# Changes to a minibinder against a tetratricopeptide repeat protein

The target was a tetratricopeptide repeat protein, or possibly one domain of it: MRYEEFLSRYKDAYGAWELGTGDPRTALTALAELVPQIDDPDRQQTAIFLLGEWEAELSPETQERMSRASAVVADAQGASGSTEERIEQAEAAMRQVTAIAQETTDESEQYTLLALNEPLALLVDSWRAEP

The starting minibinder was: MTEEERALREFIAEVAEAFRRGELSPRDALEALIDESFDRGLTLSTMLELAVEVAEEVGSDGLRRFFRPRLR

Here is the predicted structure of the unmutated complex.
Amino acid sequence: MRYEEFLSRYKDAYGAWELGTGDPRTALTALAELVPQIDDPDRQQTAIFLLGEWEAELSPETQERMSRASAVVADAQGASGSTEERIEQAEAAMRQVTAIAQETTDESEQYTLLALNEPLALLVDSWRAEP
Amino acid sequence: MTEEERALREFIAEVAEAFRRGELSPRDALEALIDESFDRGLTLSTMLELAVEVAEEVGSDGLRRFFRPRLR
């Protein structure tokens, strides 16, 4: 099997899950059966990596943390008020995301959650540099 | 070879910048790098090593920490 065929099926299934359709556990099982059929060993390892990352995202605890952290970031990005008030809201949101990240001991999950602070940190820097 | 490496580093920097602007999720950034590694014939490990380096160069500690655990 060519890797691009595997990747197309992976993206279709992952995209369906993002849209709230399909059964991700059934899709992961079916995709895992395709991995040994991939012609290139390096691409087999990439496929294993992709499926592992998706399976980790299916943990109910991970989904709940990501949902809370994403909502905190979105609220701060939509905040109104003076520049100073928006900075305060963004910095408070970053502290909340950091606290959510500290709820898990899984390093990959922790740093995925903390990465959500990047857009807020950039906004704060931009707002502080305004004349 | 150097020209190819420069072009790849520029691509990674563009992905990092789009993520920092909130245009890409962490997952979308990772998938963009995986797709590019395939198009360029690179192993995932090589691509992620470069991504950590570029994240350091653009000053994104968050992205560096995001990519680094995935080098395994």
């Amino acid at each position: 099997m060519r890797y691009e065929e595997f990747l197309s099926r992976y993206k279709d299934a992952y995209g369906a899950w993002e849209l709230g359709t399909g059964d991700p556990r059934t899709a992961l099982t079916a995709l895992a059966e395709l991995v040994p059929q991939i012609d290139d060993p390096d691409r087999q390892q990439t496929a294993i990596f992709l499926l592992g990352e998706w399976e980790a995202e299916l943990s109910p605890e991970t989904q709940e943390r990501m949902s809370r952290a994403s909502a905190v970031v979105a609220d701060a990005q939509g905040a109104s008020g003076s520049t100073e008030e928006r900075i305060e809201q963004a910095e408070a949101a970053m502290r909340q995301v950091t606290a959510i990240a500290q709820e898990t001991t899984d390093e990959s999950e922790q740093y995925t959650l903390l990465a959500l602070n990047e857009p807020l940190a950039l906004l704060v820097d931009s707002w502080r540099a305004e004349p | 070879m150097t020209e190819e490496e420069r072009a790849l580093r520029e691509f990674i920097a563009e992905v990092a910048e789009a993520f920092r602007r909130g245009e890409l999720s962490p997952r979308d950034a990772l998938e963009a790098l995986i797709d590019e590694s395939f198009d360029r014939g690179l192993t995932l490990s090589t691509m992620l090593e470069l991504a950590v380096e570029v994240a350091e160069e653009v000053g994104s500690d968050g992205l560096r920490r995001f990519f680094r655990p995935r080098l395994r």

All structures and effects on binding described here were computed predictions, and none was measured.

Trial 1. The first change was I34→V in the binder's second helix, where isoleucine lay against the target's F49 and L50. The variant scored above the starting design and became the incumbent, the design on which further changes were made. Valine kept the contact with L50 and gave up F49. It is branched and hydrophobic like isoleucine but one carbon smaller, so the gain may have reflected an easier fit in a tight space.

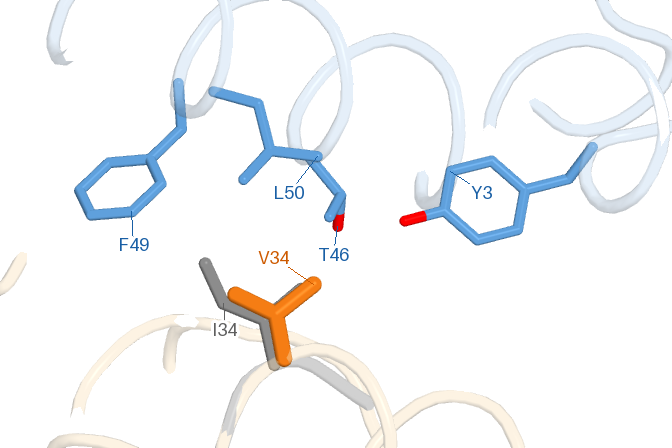
The binder's I34→V is shown with the old side chain in gray, the new one in orange, and target residues Y3, T46, F49 and L50 in blue. These views use one predicted model apiece and draw its polar contacts as dashes; the description keeps to bonds found in a majority of the models.

Trial 2. L63→Y altered a residue in the binder's fourth helix that only grazed the target's E118. It came out behind in the prediction. Tyrosine made no closer contact, and despite some gains along the second helix, the binder lost the salt bridge from its R20 to E118 and the packing of its F66 on the target's A115. The larger ring probably displaced useful neighbors.

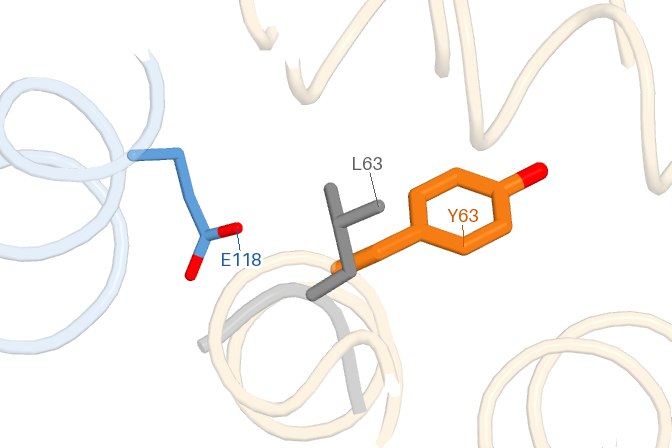
L63→Y is shown beside the target's E118.

Trial 3. L30→V and F66→Y were made together. In the second helix, L30 rested on the target's F49; in the fourth, F66 covered the target's T112 and A115. The pair scored below the incumbent. V30 still reached F49, but Y66 held only T112, and the binder's P26 lost touch with that threonine. A shorter side chain or an added hydroxyl could each have loosened the packing.

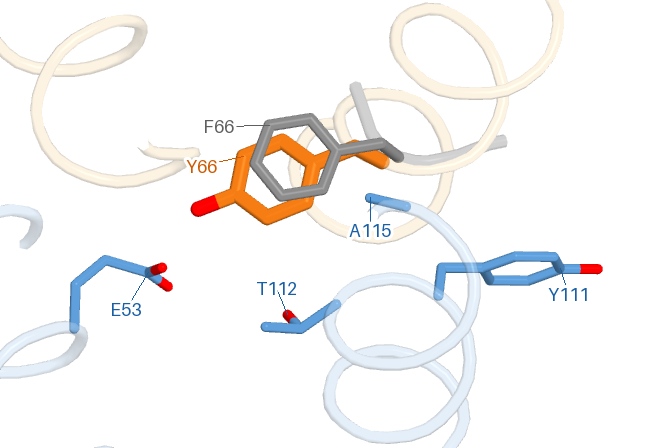
F66→Y is shown among target residues E53, Y111, T112 and A115.

Trial 4. This trial combined L44→G in the third helix with P69→T in the fourth. The leucine packed against the target's T46 and F49, and the proline against its E107 and Y111. The prediction put the variant far behind. G44 made only a backbone hydrogen bond to T46, while T69 just brushed the target's E107, S108 and Y111. Thinner nonpolar packing at both sites was a likely cause, and glycine may also have weakened its helix.

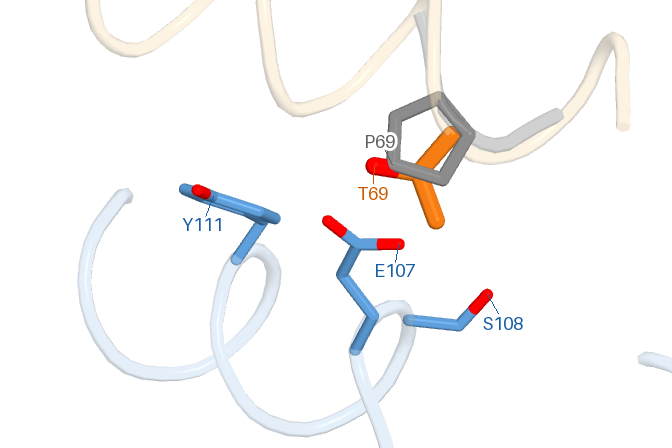
P69→T is shown with the target's E107, S108 and Y111.

Trial 5. V34→A shortened the side chain lying on the target's L50, and L42→Q replaced a loop residue whose backbone hydrogen-bonded to the target's R43. The variant scored about level with the incumbent and was not kept. Q42 preserved the bond, as backbone contacts often survive a new side chain. A34 only skimmed the target's T46 and L50, but new contacts from the binder's L30 and E31 may have compensated.

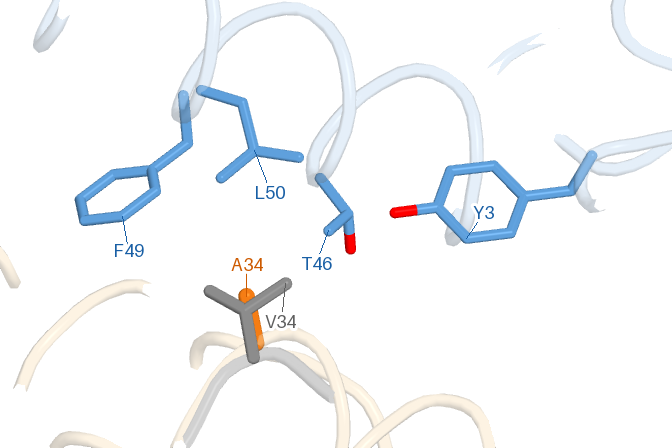
V34→A is shown near target residues Y3, T46, F49 and L50.

Trial 6. V34→Y put an aromatic ring in place of the valine touching the target's L50. It scored far below the incumbent. The prediction could not place the binder with confidence, so no new contacts could be read. Since valine had outscored isoleucine and alanine had been tolerated in a pair, the simplest inference was that tyrosine was too large for this site.

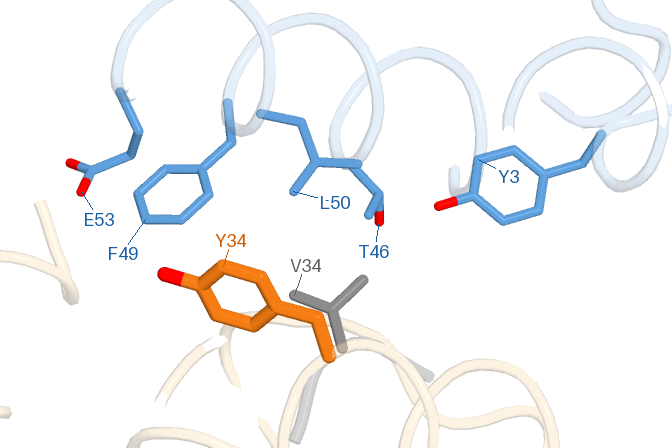
V34→Y is shown with the target's Y3, T46, F49, L50 and E53.

Trial 7. F38→R changed a second-helix residue that nestled against the target's Y3, E4 and R43. The variant came out far behind in the prediction, with no reliable binding arrangement. Although arginine might have paired with E4, it removed a compact, flat ring and brought a positive charge toward R43. Either could have unsettled this end of the interface.

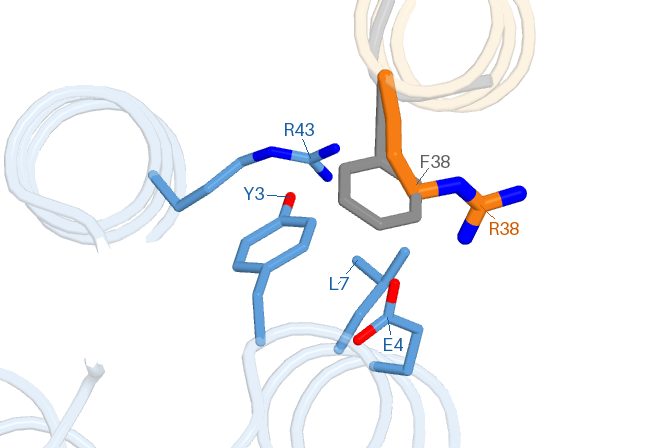
F38→R is shown near target residues Y3, E4, L7 and R43.

Trial 8. R27→L was paired with F66→Y. From the second helix, R27 hydrogen-bonded to the target's Y10, leaned on Y14 and formed a salt bridge with E57; F66 lay on the target's T112 and A115. Together the changes scored far below the incumbent. L27 packed against the target's Y14, W54 and E57 but could make neither polar link, and Y66 again lost A115. The binder's D28 also came near the like-charged target E18. Losing the arginine plausibly mattered, though its share could not be separated from that of F66→Y.

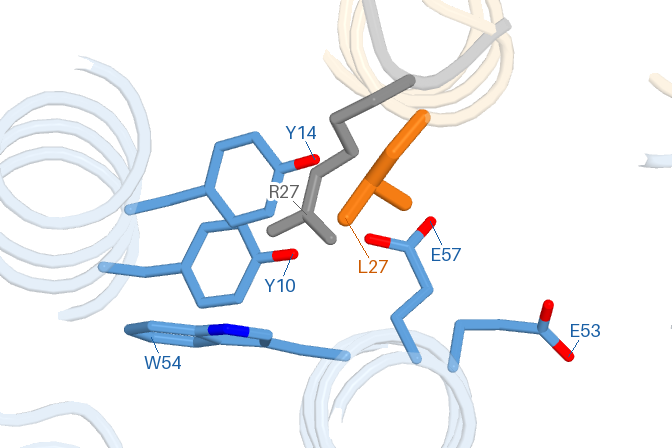
R27→L is shown with the target's Y10, Y14, E53, W54 and E57.

Trial 9. F19→Y added a hydroxyl to a first-helix ring that sat on the target's A115. This variant came out far ahead in the prediction and became the incumbent. Y19 hydrogen-bonded to the backbone of A115 and packed on the target's A115, E118 and P119. Nearby, the binder's D61 gained a backbone hydrogen bond to E118, and its P26 took over A115 from F66. The hydroxyl probably helped by finding a polar partner while the ring kept its packing role.

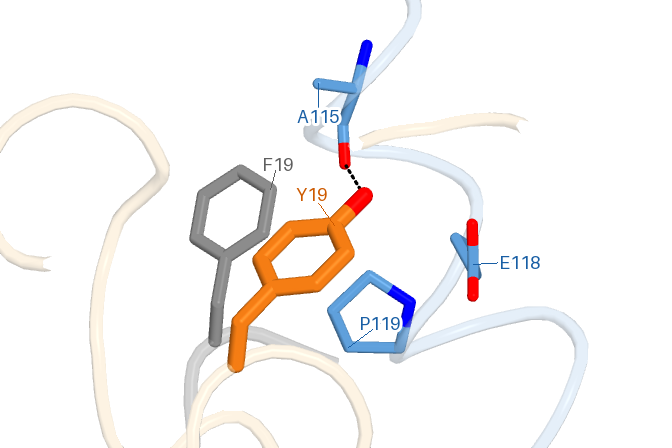
F19→Y is shown against target residues A115, E118 and P119.

Trial 10. P26→I and R27→P changed neighbors early in the second helix. P26 touched the target's A115, while R27 hydrogen-bonded to the target's Y10 and Y14 and paired with E57. The variant scored far below the incumbent, and its placement was too uncertain to interpret. Proline at 27 could supply none of arginine's polar contacts and may have distorted the helix, but this trial alone could not apportion the loss.

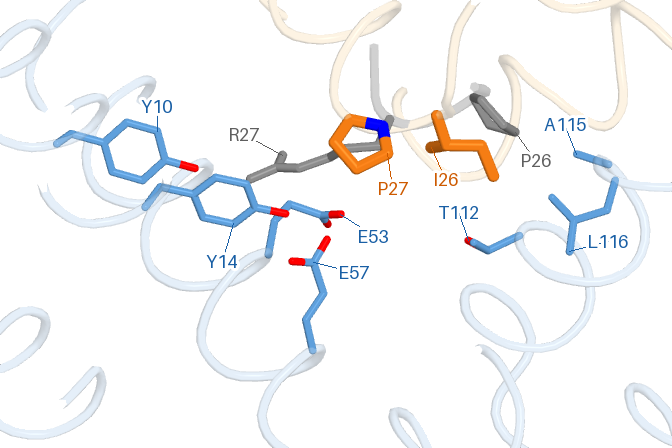
R27→P and P26→I are overlaid on the incumbent's pose, near the target's Y10, Y14, E53, E57, T112, A115 and L116.

Trial 11. S37→D replaced a second-helix serine at the fringe of the target's R43, and L44→F enlarged the residue resting on the target's F49. The pair came out behind in the prediction. D37 formed a salt bridge and a backbone hydrogen bond with R43, and F44 packed on the target's T46 and F49. These seemingly favorable contacts did not explain the decline.

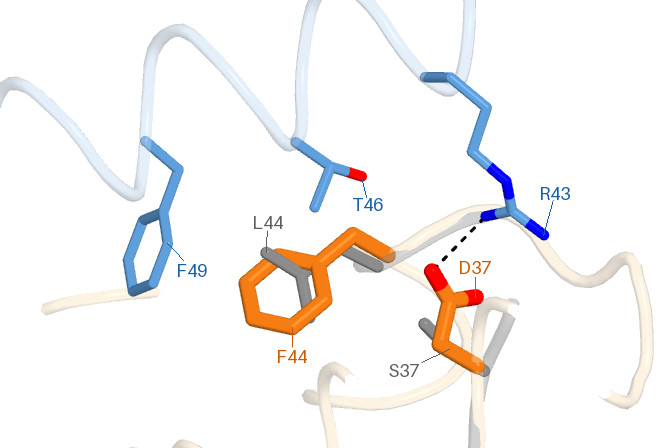
L44→F and S37→D are shown with target residues R43, T46 and F49.

Trial 12. S37→E came with T43→Y. The serine had only slight contact with the target's R43, and the threonine, in a binder loop, lay against the target's D42. The result was far below the incumbent. E37 made a salt bridge to R43 and Y43 a hydrogen bond to D42, yet the binder's R20, R27 and P69 all lost contacts elsewhere. The longer side chains may have shifted the whole binder, at a cost exceeding the local gains.

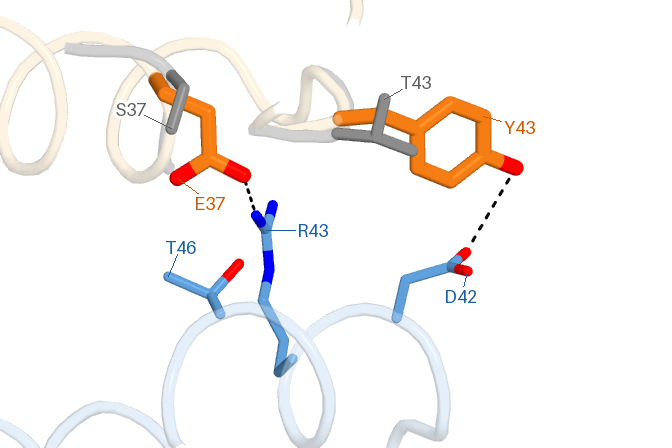
T43→Y and S37→E are shown with the target's D42, R43 and T46.

Trial 13. E31→H and P69→V were tried together. E31, in the second helix, hardly reached the target's Y14, and P69 packed on the target's E107, S108 and Y111. The variant scored above the incumbent and took its place. H31 packed against the target's Y10 and Y14 and hydrogen-bonded to Y10, while V69 kept proline's partners. The binder's R27 traded its hydrogen bonds to those tyrosines for a salt bridge with the target's E53. Histidine's polar ring seemed well suited to tyrosines, and valine may have relieved strain from proline in the helix, but neither change was tested alone.

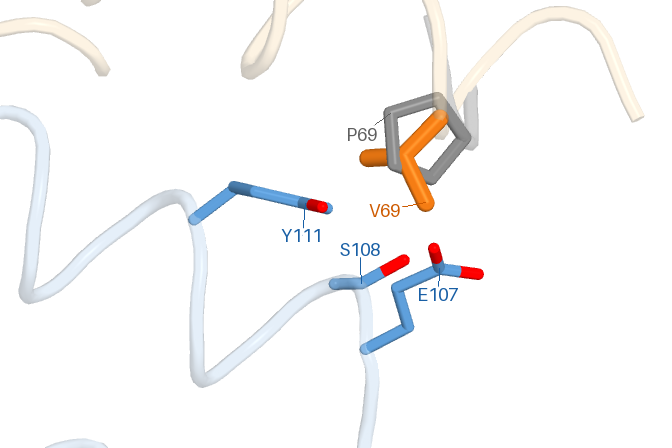
P69→V is shown against target residues E107, S108 and Y111.

Trial 14. D61→P altered a fourth-helix residue whose backbone hydrogen-bonded to the target's E118. The prediction hardly moved, and the incumbent stayed. Proline, which has no backbone NH to donate, kept only a glancing contact with E118. The bond appeared dispensable, perhaps because neighboring binder residues still held that glutamate.

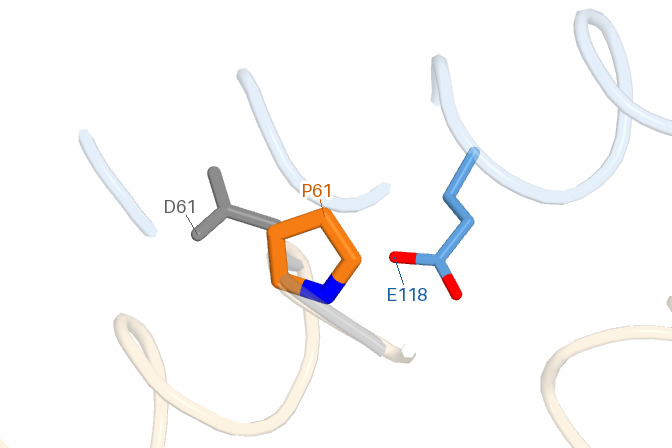
D61→P is shown beside the target's E118.

Trial 15. S60→D replaced a loop serine that hydrogen-bonded to the target's E118. The variant came out far behind in the prediction. D60 set a negative charge next to the glutamate, the backbone bond from the binder's G62 to E118 disappeared, and its Y19 lost the target's P119. Exchanging a hydrogen bond for charge repulsion probably disrupted the whole cluster.

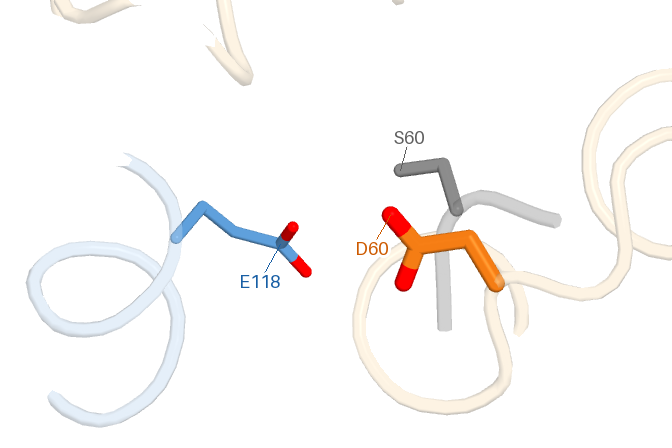
S60→D is shown next to the target's E118.

Trial 16. P26→I was made alone, at the proline touching the target's A115. It scored about the same as the incumbent and was not carried forward. Isoleucine packed on A115 too, suggesting that either nonpolar residue would serve. This pointed to R27→P as the likelier source of the loss in trial 10, although the incumbent had since changed.

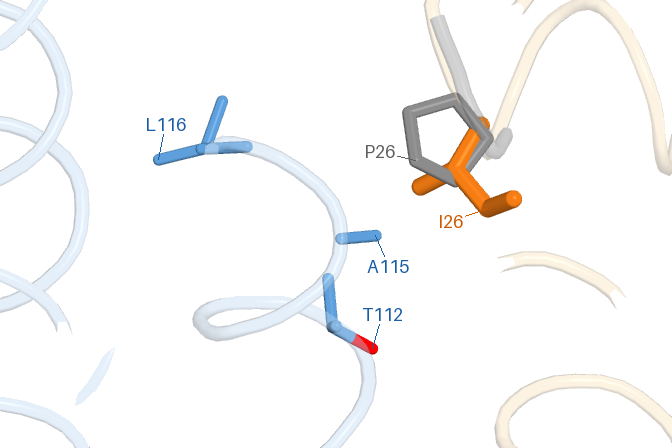
P26→I is shown with target residues T112, A115 and L116.

Trial 17. G22→S changed a loop glycine just within reach of the target's P119, and F38→H changed the ring lying on the target's Y3, E4 and R43. The pair finished roughly even with the incumbent, which remained. S22 hydrogen-bonded to the target's Q77, and H38 kept phenylalanine's packing while adding hydrogen bonds to E4 and R43. Set beside F38→R, this suggested that a flat, largely uncharged ring was what suited position 38.

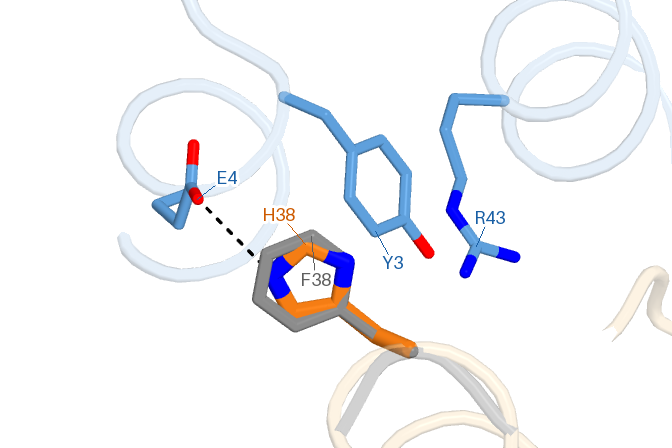
F38→H is shown among the target's Y3, E4 and R43.

Trial 18. R20→N was combined with T43→Y. In the first helix, R20 packed on the target's E118 and L122 and formed a salt bridge with E118; the binder's T43 touched the target's D42. The variant scored far below the incumbent. The short, neutral N20 kept only L122, Y43 still lay on D42, and the binder's S60 lost its bond to E118. A weaker hold on E118 was a plausible cause, but T43→Y had now appeared in two large declines and could have contributed.

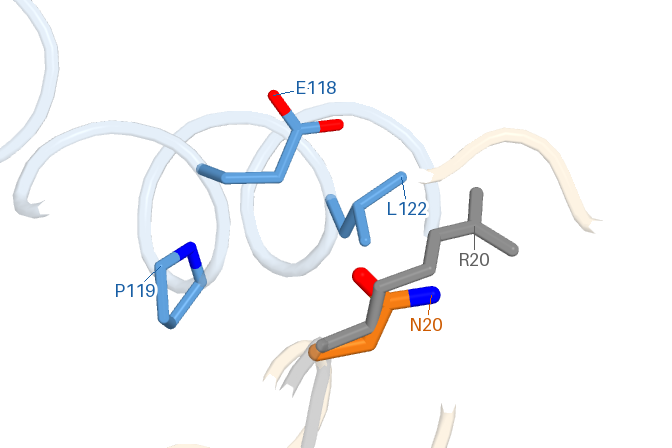
R20→N is shown with target residues E118, P119 and L122.

The best design overall came from trial 13 and carried F19→Y, E31→H, I34→V and P69→V. It scored far above the start, with a confidently predicted interface. Its sequence was: MTEEERALREFIAEVAEAYRRGELSPRDALHALVDESFDRGLTLSTMLELAVEVAEEVGSDGLRRFFRVRLR

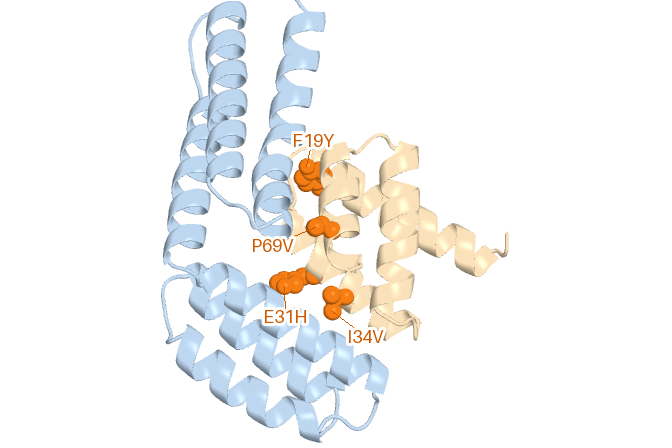
The final complex is shown with the target in pale blue, the binder in pale orange, and side chains that differ from the start as orange spheres.

The predictions favored a binder that surrounded the target's E118 with hydrogen-bond donors and positive charge, supplied by S60, the nearby backbone and R20. Beside them, tyrosine at binder position 19, bonding to the backbone of the target's A115, gave the clearest single gain. Along the second helix, the preferred binder residues were arginine at 27 for the target's E53 and E57, a small hydrophobic side chain at 34 for its L50, and a flat ring at 38 for its Y3, E4 and R43. The binder's L30, L44, F66 and R70 completed the packing over the target's F49 and T112, while H31 and V69 were supported only as a pair.

The predictions most clearly disfavored an acid at binder position 60, a bulky ring at 34 and arginine at 38, and to a lesser degree tyrosine at 63. Evidence from paired changes also argued against removing R20 or R27, replacing L44, or putting tyrosine at 43 or 66. Variants that added a salt bridge from position 37 scored lower too, so a new polar contact seemed worthwhile only where the surrounding fit could accommodate it.